# Shaping a minibinder against a bacterial nucleotidyl transferase domain

The target, a bacterial polymerase nucleotidyl transferase domain-containing protein: MGTKHQIFPTKELLDQNRSEIREICRRYAVHSLRLFGSIALGKGHRDSDIDILVRFKRPVGFFHLVRLERELSKLLGVTVDLVTEKSLSPYIRTQVMASSRVLYESA

The starting binder, 66 residues long: MNLQEQLVEKLQQFEKENGDDFDYSAPIEIMKDFFKENGVDIELLDKMSKYKKFRLLKRIVKAVLD

Modelled complex:
Amino acid sequence: MGTKHQIFPTKELLDQNRSEIREICRRYAVHSLRLFGSIALGKGHRDSDIDILVRFKRPVGFFHLVRLERELSKLLGVTVDLVTEKSLSPYIRTQVMASSRVLYESA
Amino acid sequence: MNLQEQLVEKLQQFEKENGDDFDYSAPIEIMKDFFKENGVDIELLDKMSKYKKFRLLKRIVKAVLD
């Protein structure tokens, strides 16, 4: 049995990259990132996405969001799925906010 | 140019002409109209939640940007 060489999407992975996540967030005008979904609940597995709710300091376009998502995914070596409150239905939005935890918040 | 590249070009032009769209409803509608124009069955797309449509659109854009 060989050792595993895959990057595992965990809270530890996020903590290990906190400084770089902050730097990226500043460049992309991020107000806050909130972790939700399976990783936030400690139920992640090898193929889990890291689900993150983003709020921006100002209105941004769709390509701005996609570039941020790509940079975070590249940094972490795992799939990041960014959503905004307005990209979610009102019902799902409420449930996401209730179960989420803060990953980054600007001062 | 393939269909995904054509869609991304349409989205880029929309953003240039209209500025930022904070709720992203317009990009999703552009995707739906584009698939309809190209003979894709949009009935399945219409059944998708807003969240699934948003994720699909992100996947398409990322594939083109690679």

The site centers on a target helix carrying hydrophobic F62, F63, L65 and V66, followed by charged R67, E69 and R70. Beside it lie the target's P59–G61 loop, acidic D49 and D81, and basic K86. The binder approaches with helix 1, helix 4 and a loop around positions 20–24. All structures here are predicted, and every effect on binding is judged from those models rather than measured.

## Helix 4 and the target's hydrophobic patch

The first variant combines Y to V at position 51, F to W at 54, K to R at 58 and L to W at 65. Binder Y51 hydrogen-bonds to target D81, F54 rests on target F62, L65 and S87, K58 pairs with target E69 and D81, and L65 grazes target R70. Predicted affinity falls. R58 keeps the salt bridges and W65 spreads over target F63, V66, R67 and R70, but V51 loses the hydrogen bond and W54 leaves target S87. The added bulk may fit poorly, though no single replacement can be blamed.

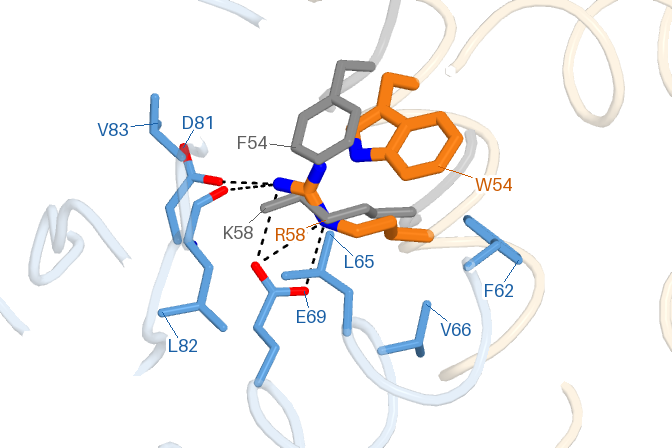
K to R at 58 and F to W at 54 near target F62, E69 and D81, with old side chains gray, new ones orange and target residues blue. In every panel, a dashed line is a polar contact in that particular model; a bond that most other predictions lack is treated as absent in the text.

Again from the starting design come D to F at position 21, F to W at 54, R to N at 55 and V to I at 61. Binder D21 skims target V60, F54 and V61 share target F62, and R55 forms salt bridges with target D49 and D81. The calculation disfavors the set. F21 gains little, I61 keeps valine's partners, and N55 hardly reaches target D81. Losing a positive charge beside the acids is a plausible cost.

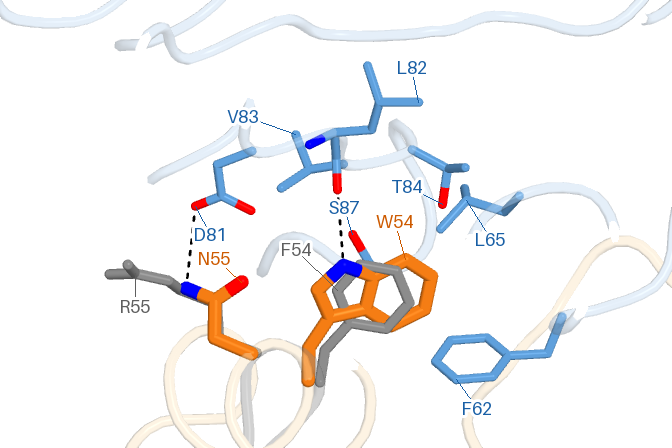
F to W at 54 and R to N at 55, with target F62, L65 and D81.

V to Q at position 61 is tested alone, where the valine sits against target F62, F63 and V66. Predicted affinity falls sharply. Glutamine touches the same residues, so the likely trouble is a long side chain carrying an amide into a snug hydrophobic spot, where little can replace its hydrogen bonds to water.

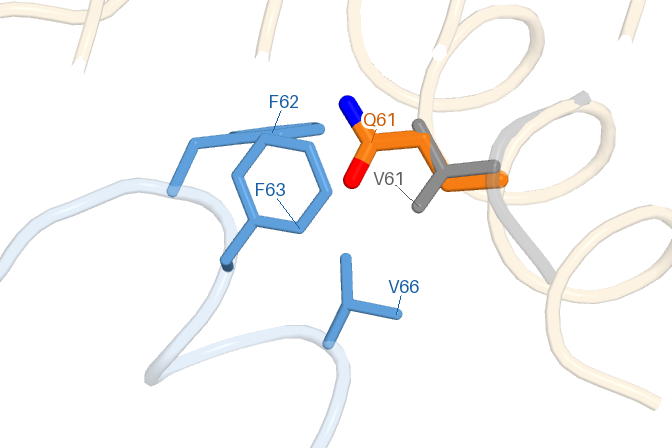
V to Q at 61 among target F62, F63 and V66.

The next variant has Y to A at position 51, V to T at 61, L to M at 65 and D to N at 66. Binder Y51 bonds to target D81 and packs on target V83 and L88, V61 occupies the hydrophobic patch, and L65 and D66 brush target R70. Predicted affinity rises, and this becomes the working design. A51 has no lasting contact, while T61, shaped much like valine, keeps its partners. M65 packs on target R67 and hydrogen-bonds through its backbone to target R70. That hold may help, but the replacements are not tested separately.

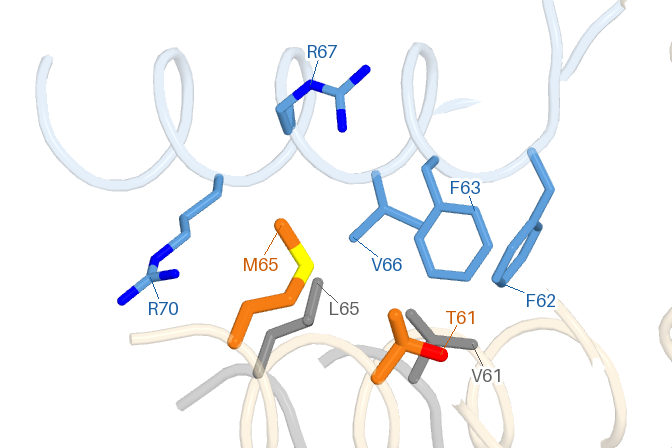
V to T at 61 and L to M at 65, with target F63, V66, R67 and R70.

## The binder loop and neighboring helices

L to M at position 11 and Y to F at 24 accompany R to I at 55 and L to A at 57. Binder L11 touches target F63, Y24 now lies on target S87, R55 pairs with target D49 and D81, and L57 meets target F62. Predicted affinity decreases. M11 and A57 keep their partners and F24 settles against target V60–F62, L65 and T84, but I55 cannot form salt bridges. The new packing apparently fails to cover the losses.

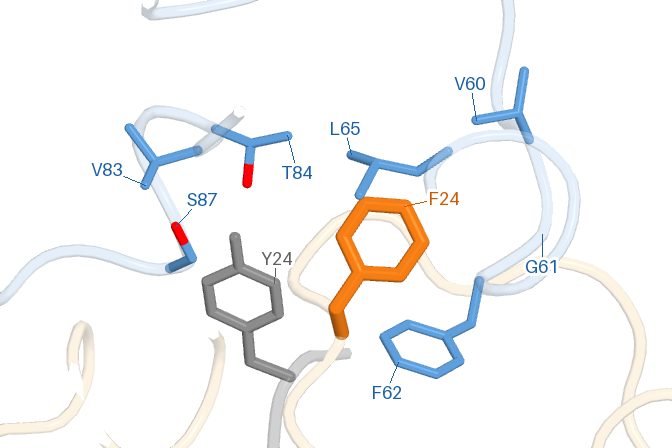
Y to F at 24, with target V60, G61, F62, L65 and T84.

Another variant carries F to W at position 22, Y to M at 24, L to N at 57 and K to L at 62. Binder F22 packs on target L65 and T84, Y24 on target S87 and L57 on target F62, while K62 pairs with target E69. The calculation strongly disfavors it. W22 shifts to target G61 and F62, M24 loses contact, and L62 only grazes target V66 and R70. Binder R55 also loses its bridge to target D81. Polar N57 against the target's F62 ring may add to the damage.

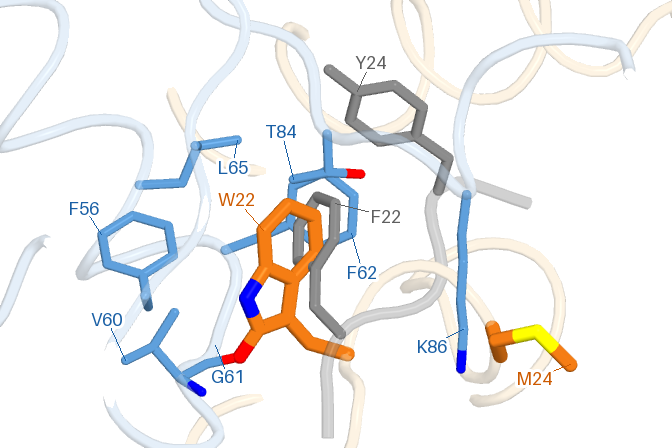
F to W at 22 and Y to M at 24, with target G61, F62, L65 and T84.

Here the replacements are Q to E at position 12, E to K at 15, Y to F at 24 and K to L at 58. Binder Q12 lies on target F63, E15 hydrogen-bonds to the backbone of target F62, and Y24 touches target S87. Binder K58 bridges target E69 and D81 and bonds to the backbone of target L82. Predicted affinity falls steeply. E12 stays on target F63 and F24 reaches target F62, but L58 keeps only hydrophobic contacts and K15 lands near positive target R67. Lost polar bonds and charge repulsion probably compound each other.

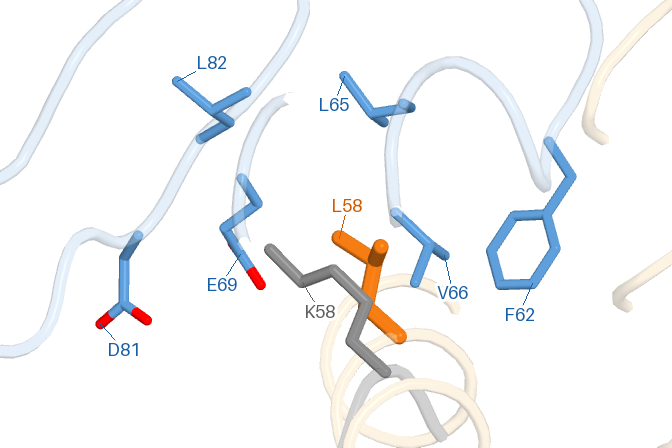
K to L at 58, with target F62, E69, D81 and L82.

D to G at position 20 and F to Y at 22 join R to F at 55 and L to A at 57. Binder D20 touches target V60, F22 target L65 and T84, R55 target D49 and D81, and L57 target F62. Predicted affinity is essentially unchanged, and the working design stays. G20 and A57 make only faint contact, Y22 moves to target P59, and F55 packs on target D81. Binder K50 gains a hydrogen bond to the backbone of target K86, perhaps offsetting the lost salt bridges.

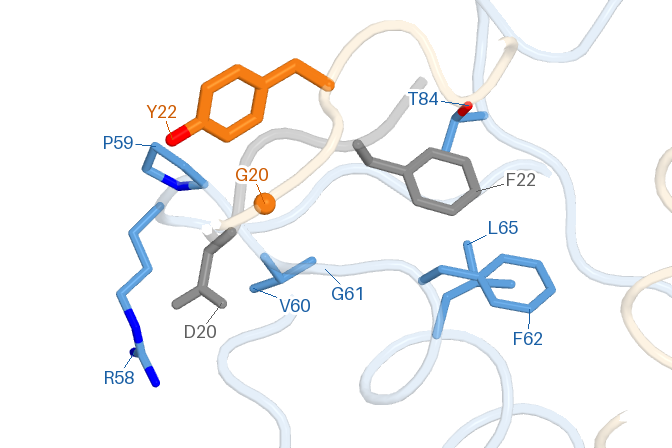
F to Y at 22 and D to G at 20, with target P59, V60 and G61.

F to D at position 22, on its own, replaces the ring lying on target L65 and T84. Predicted affinity increases, and the working design takes D22. The aspartate forms a salt bridge with target K86, and binder Y24 now packs on target L65. A complementary charge seems more useful here than a ring, especially with a neighbor covering the vacated surface.

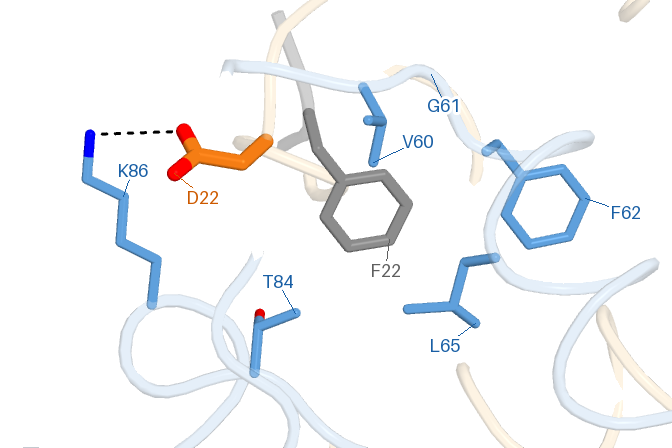
F to D at 22, with target L65, T84 and K86.

## The end of helix 4 and the interface rim

K to I at position 62 replaces a lysine that packs on target V66 and R70 and pairs with target E69. Predicted affinity holds steady, so the lysine stays. Isoleucine packs on target V66 and E69, suggesting that nonpolar contact can stand in for this salt bridge.

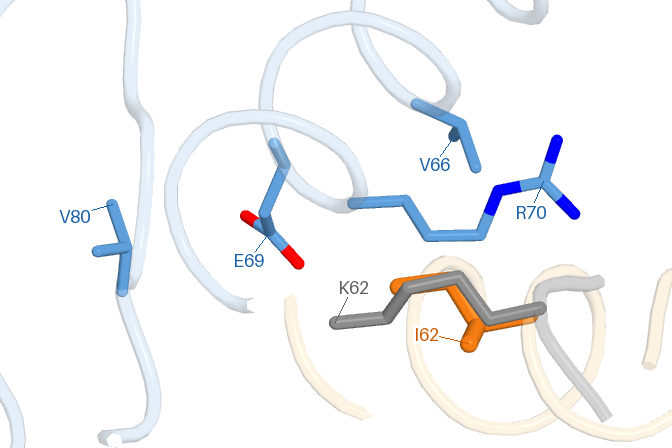
K to I at 62, with target V66, E69 and R70.

The following variant makes V to W at position 8, D to V at 20, T to F at 61 and K to Y at 62. Binder V8 touches target F63, D20 target V60 and G61, T61 the hydrophobic patch, and K62 target V66, E69 and R70. Predicted affinity decreases greatly. W8 stays on target F63, V20 adds target P59 and Y62 hydrogen-bonds to target E69, but F61 loses target V66. The large rings may crowd the helices, a cost the contacts alone do not show.

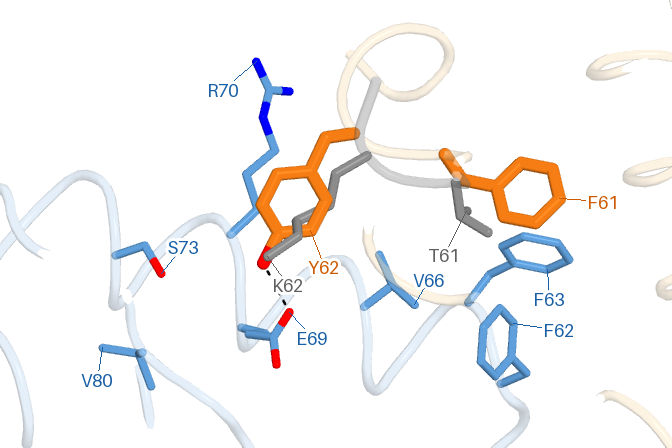
K to Y at 62 and T to F at 61, with target F62, F63, V66 and E69.

Q to M at position 12, D to A at 20, D to S at 21 and K to I at 62 come together. Binder Q12 rests on target F63, D20 and D21 border target V60 and G61, and K62 pairs with target E69. The calculation favors this variant, and all its replacements enter the working design. M12 offers target F63 a nonpolar partner, and I62 packs on target V66, E69 and R70. A20 and S21 touch only lightly, while binder Y24 gains a hydrogen bond to the backbone of target V60. Since I62 alone was neutral, the gain probably involves the other replacements.

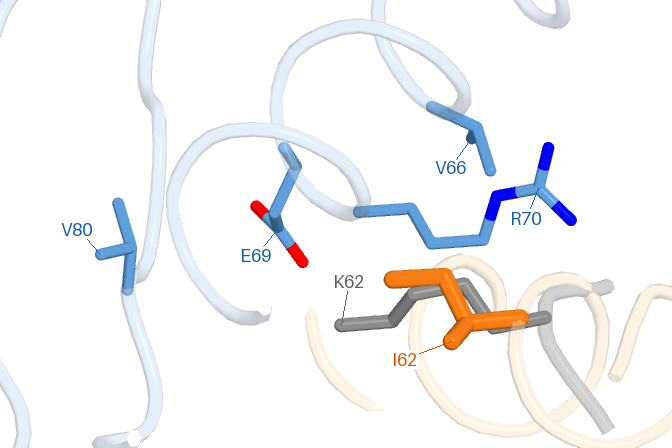
K to I at 62 in the combined variant, beside target V66, E69 and R70.

## The middle of helix 4 and the target's acids

This variant has M to V at position 12, Y to L at 24, L to W at 57 and K to H at 58. Binder M12 packs on target F63, Y24 bonds to target V60, L57 touches target F62, and K58 bridges target E69 and D81. It is heavily disfavored by the calculation. No reliable binding arrangement emerges, so new contacts cannot be read. Leucine lacks tyrosine's hydroxyl, and histidine lacks lysine's reach and dependable charge, either of which could matter.

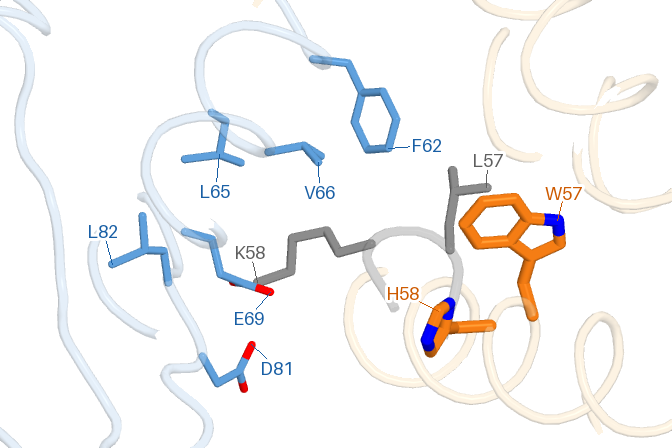
K to H at 58 and L to W at 57, laid onto the working design's pose near target F62, E69 and D81.

K to L at position 58 now comes alone, replacing the side chain that links target E69, D81 and the L82 backbone. Predicted affinity falls. Leucine packs on target F62, L65 and V66 but makes none of those polar bonds, and binder R59 picks up target D81. The position appears to need a charged tip as well as a hydrocarbon stem.

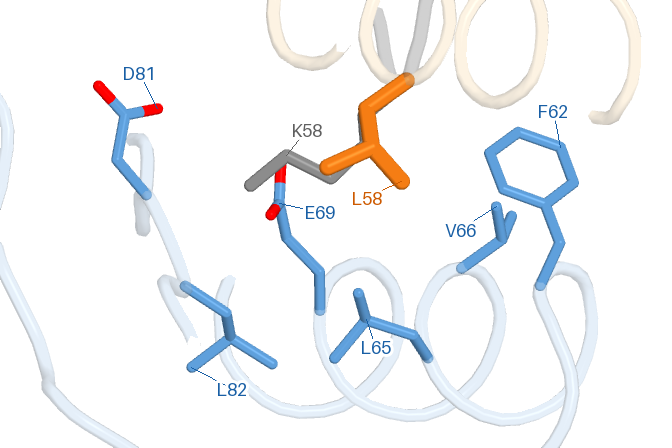
K to L at 58, with target F62, L65, V66, E69 and D81.

K to R at position 53 changes a residue with no persistent target contact. Predicted affinity is about level, and the replacement is not kept. Arginine also stays clear of the target and preserves the charge, which likely explains the indifference.

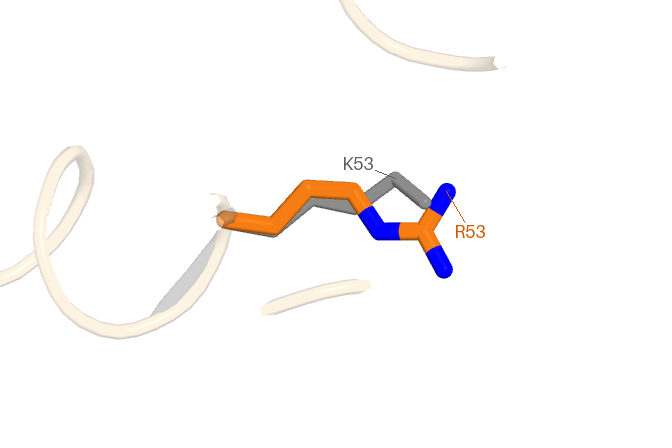
K to R at 53, with no target residue close enough to draw.

L to M at position 11, R to F at 55, L to N at 57 and R to Y at 59 follow. Binder L11 and L57 touch target F63 and F62, respectively, while R55 pairs with target D81 and R59 with target D49. Predicted affinity decreases sharply, and the model cannot place the binder with confidence. F55 was tolerated in an earlier combination, so removing both arginines together, or putting polar N57 by target F62, is the likelier cause.

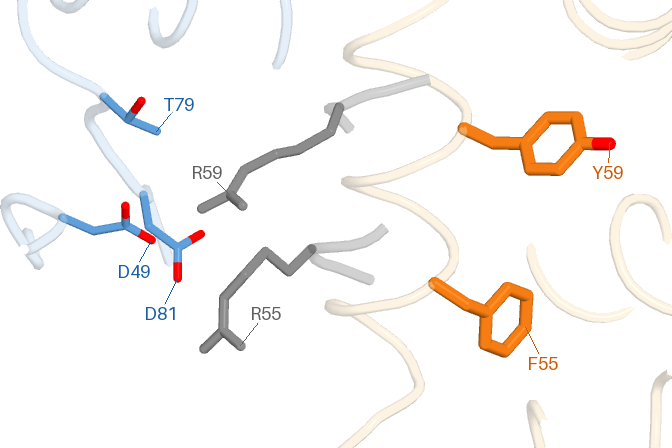
R to Y at 59 and R to F at 55, laid onto the working design's pose near target D49, T79 and D81.

L to I at position 57 alters a side chain resting on target F62. The calculation shows no real preference, and leucine remains. Isoleucine meets the same ring, presumably offering an equivalent nonpolar surface.

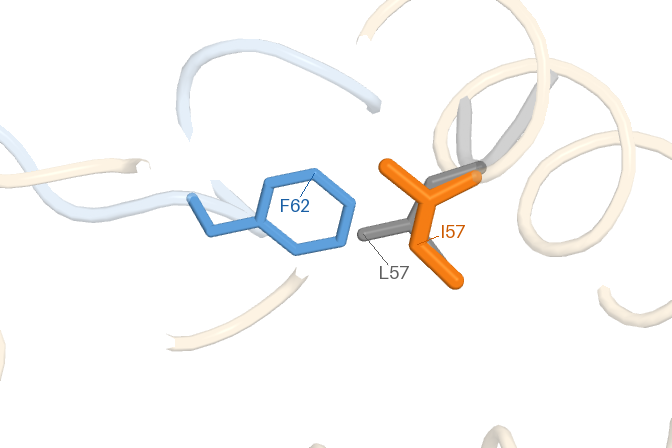
L to I at 57 beside target F62.

L to F at position 11 and M to V at 12 are combined with R to H at 59 and T to I at 61. Binder L11 and M12 flank target F63, R59 pairs with target D49, and T61 sits in the hydrophobic patch. Predicted affinity falls a long way. F11, V12 and I61 keep their partners, but H59 loses contact, and binder Y24 leaves target L65. The missing salt bridge and altered fit around target F63 may both contribute.

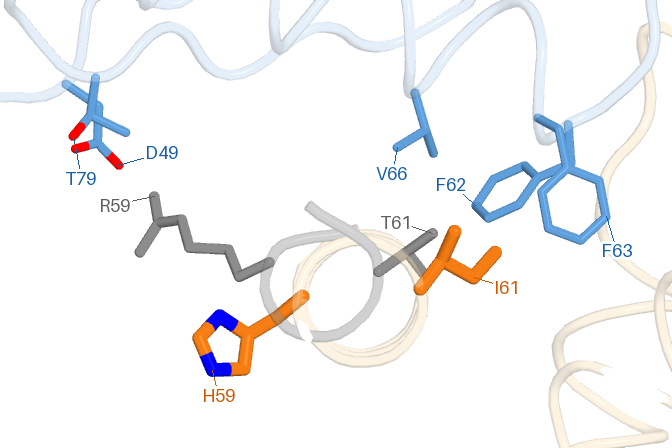
T to I at 61 and R to H at 59, with target D49, F62, F63 and V66.

## What the target asks of a binder

The best design overall is the last working design, with predicted affinity far above the start and a confidently modelled interface: MNLQEQLVEKLMQFEKENGASDDYSAPIEIMKDFFKENGVDIELLDKMSKAKKFRLLKRITIAVMN

It carries M12, A20, S21, D22, A51, T61, I62, M65 and N66.

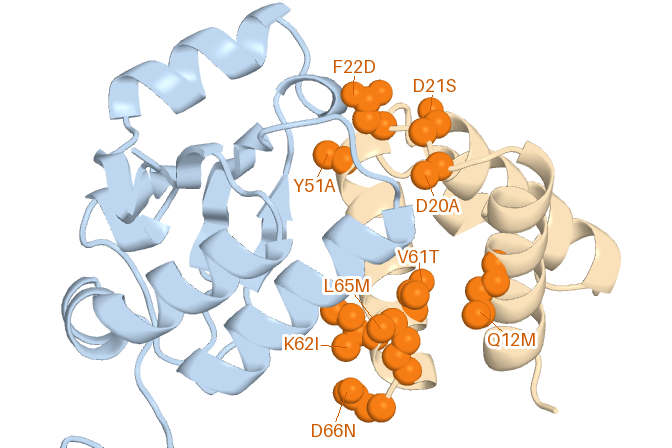
The final complex, with the target pale blue, the binder pale orange and side chains that differ from the start as orange spheres.

The predictions favor moderately sized nonpolar side chains around the target's phenylalanines: binder V8, L11 and M12 on target F63, and binder F54 with L or I at 57 on target F62. Position 61 suits a compact threonine or valine, while I62 and M65 cover target V66 and R70.

Around that core, they favor complementary charge. Binder K58 reaches target E69, D81 and the L82 backbone, R55 and R59 face target D81 and D49, and D22 pairs with target K86. Binder Y24 joins packing on target F62 and L65 with a hydrogen bond to the target's V60 backbone.

The clearest things to avoid are glutamine at 61 and leucine at 58, each disfavored by the calculation on its own. Combined variants also caution against large rings at 8, 11 or 61, asparagine at 57, lysine at 15 near target R67, and stripping both arginines from beside the target's acids.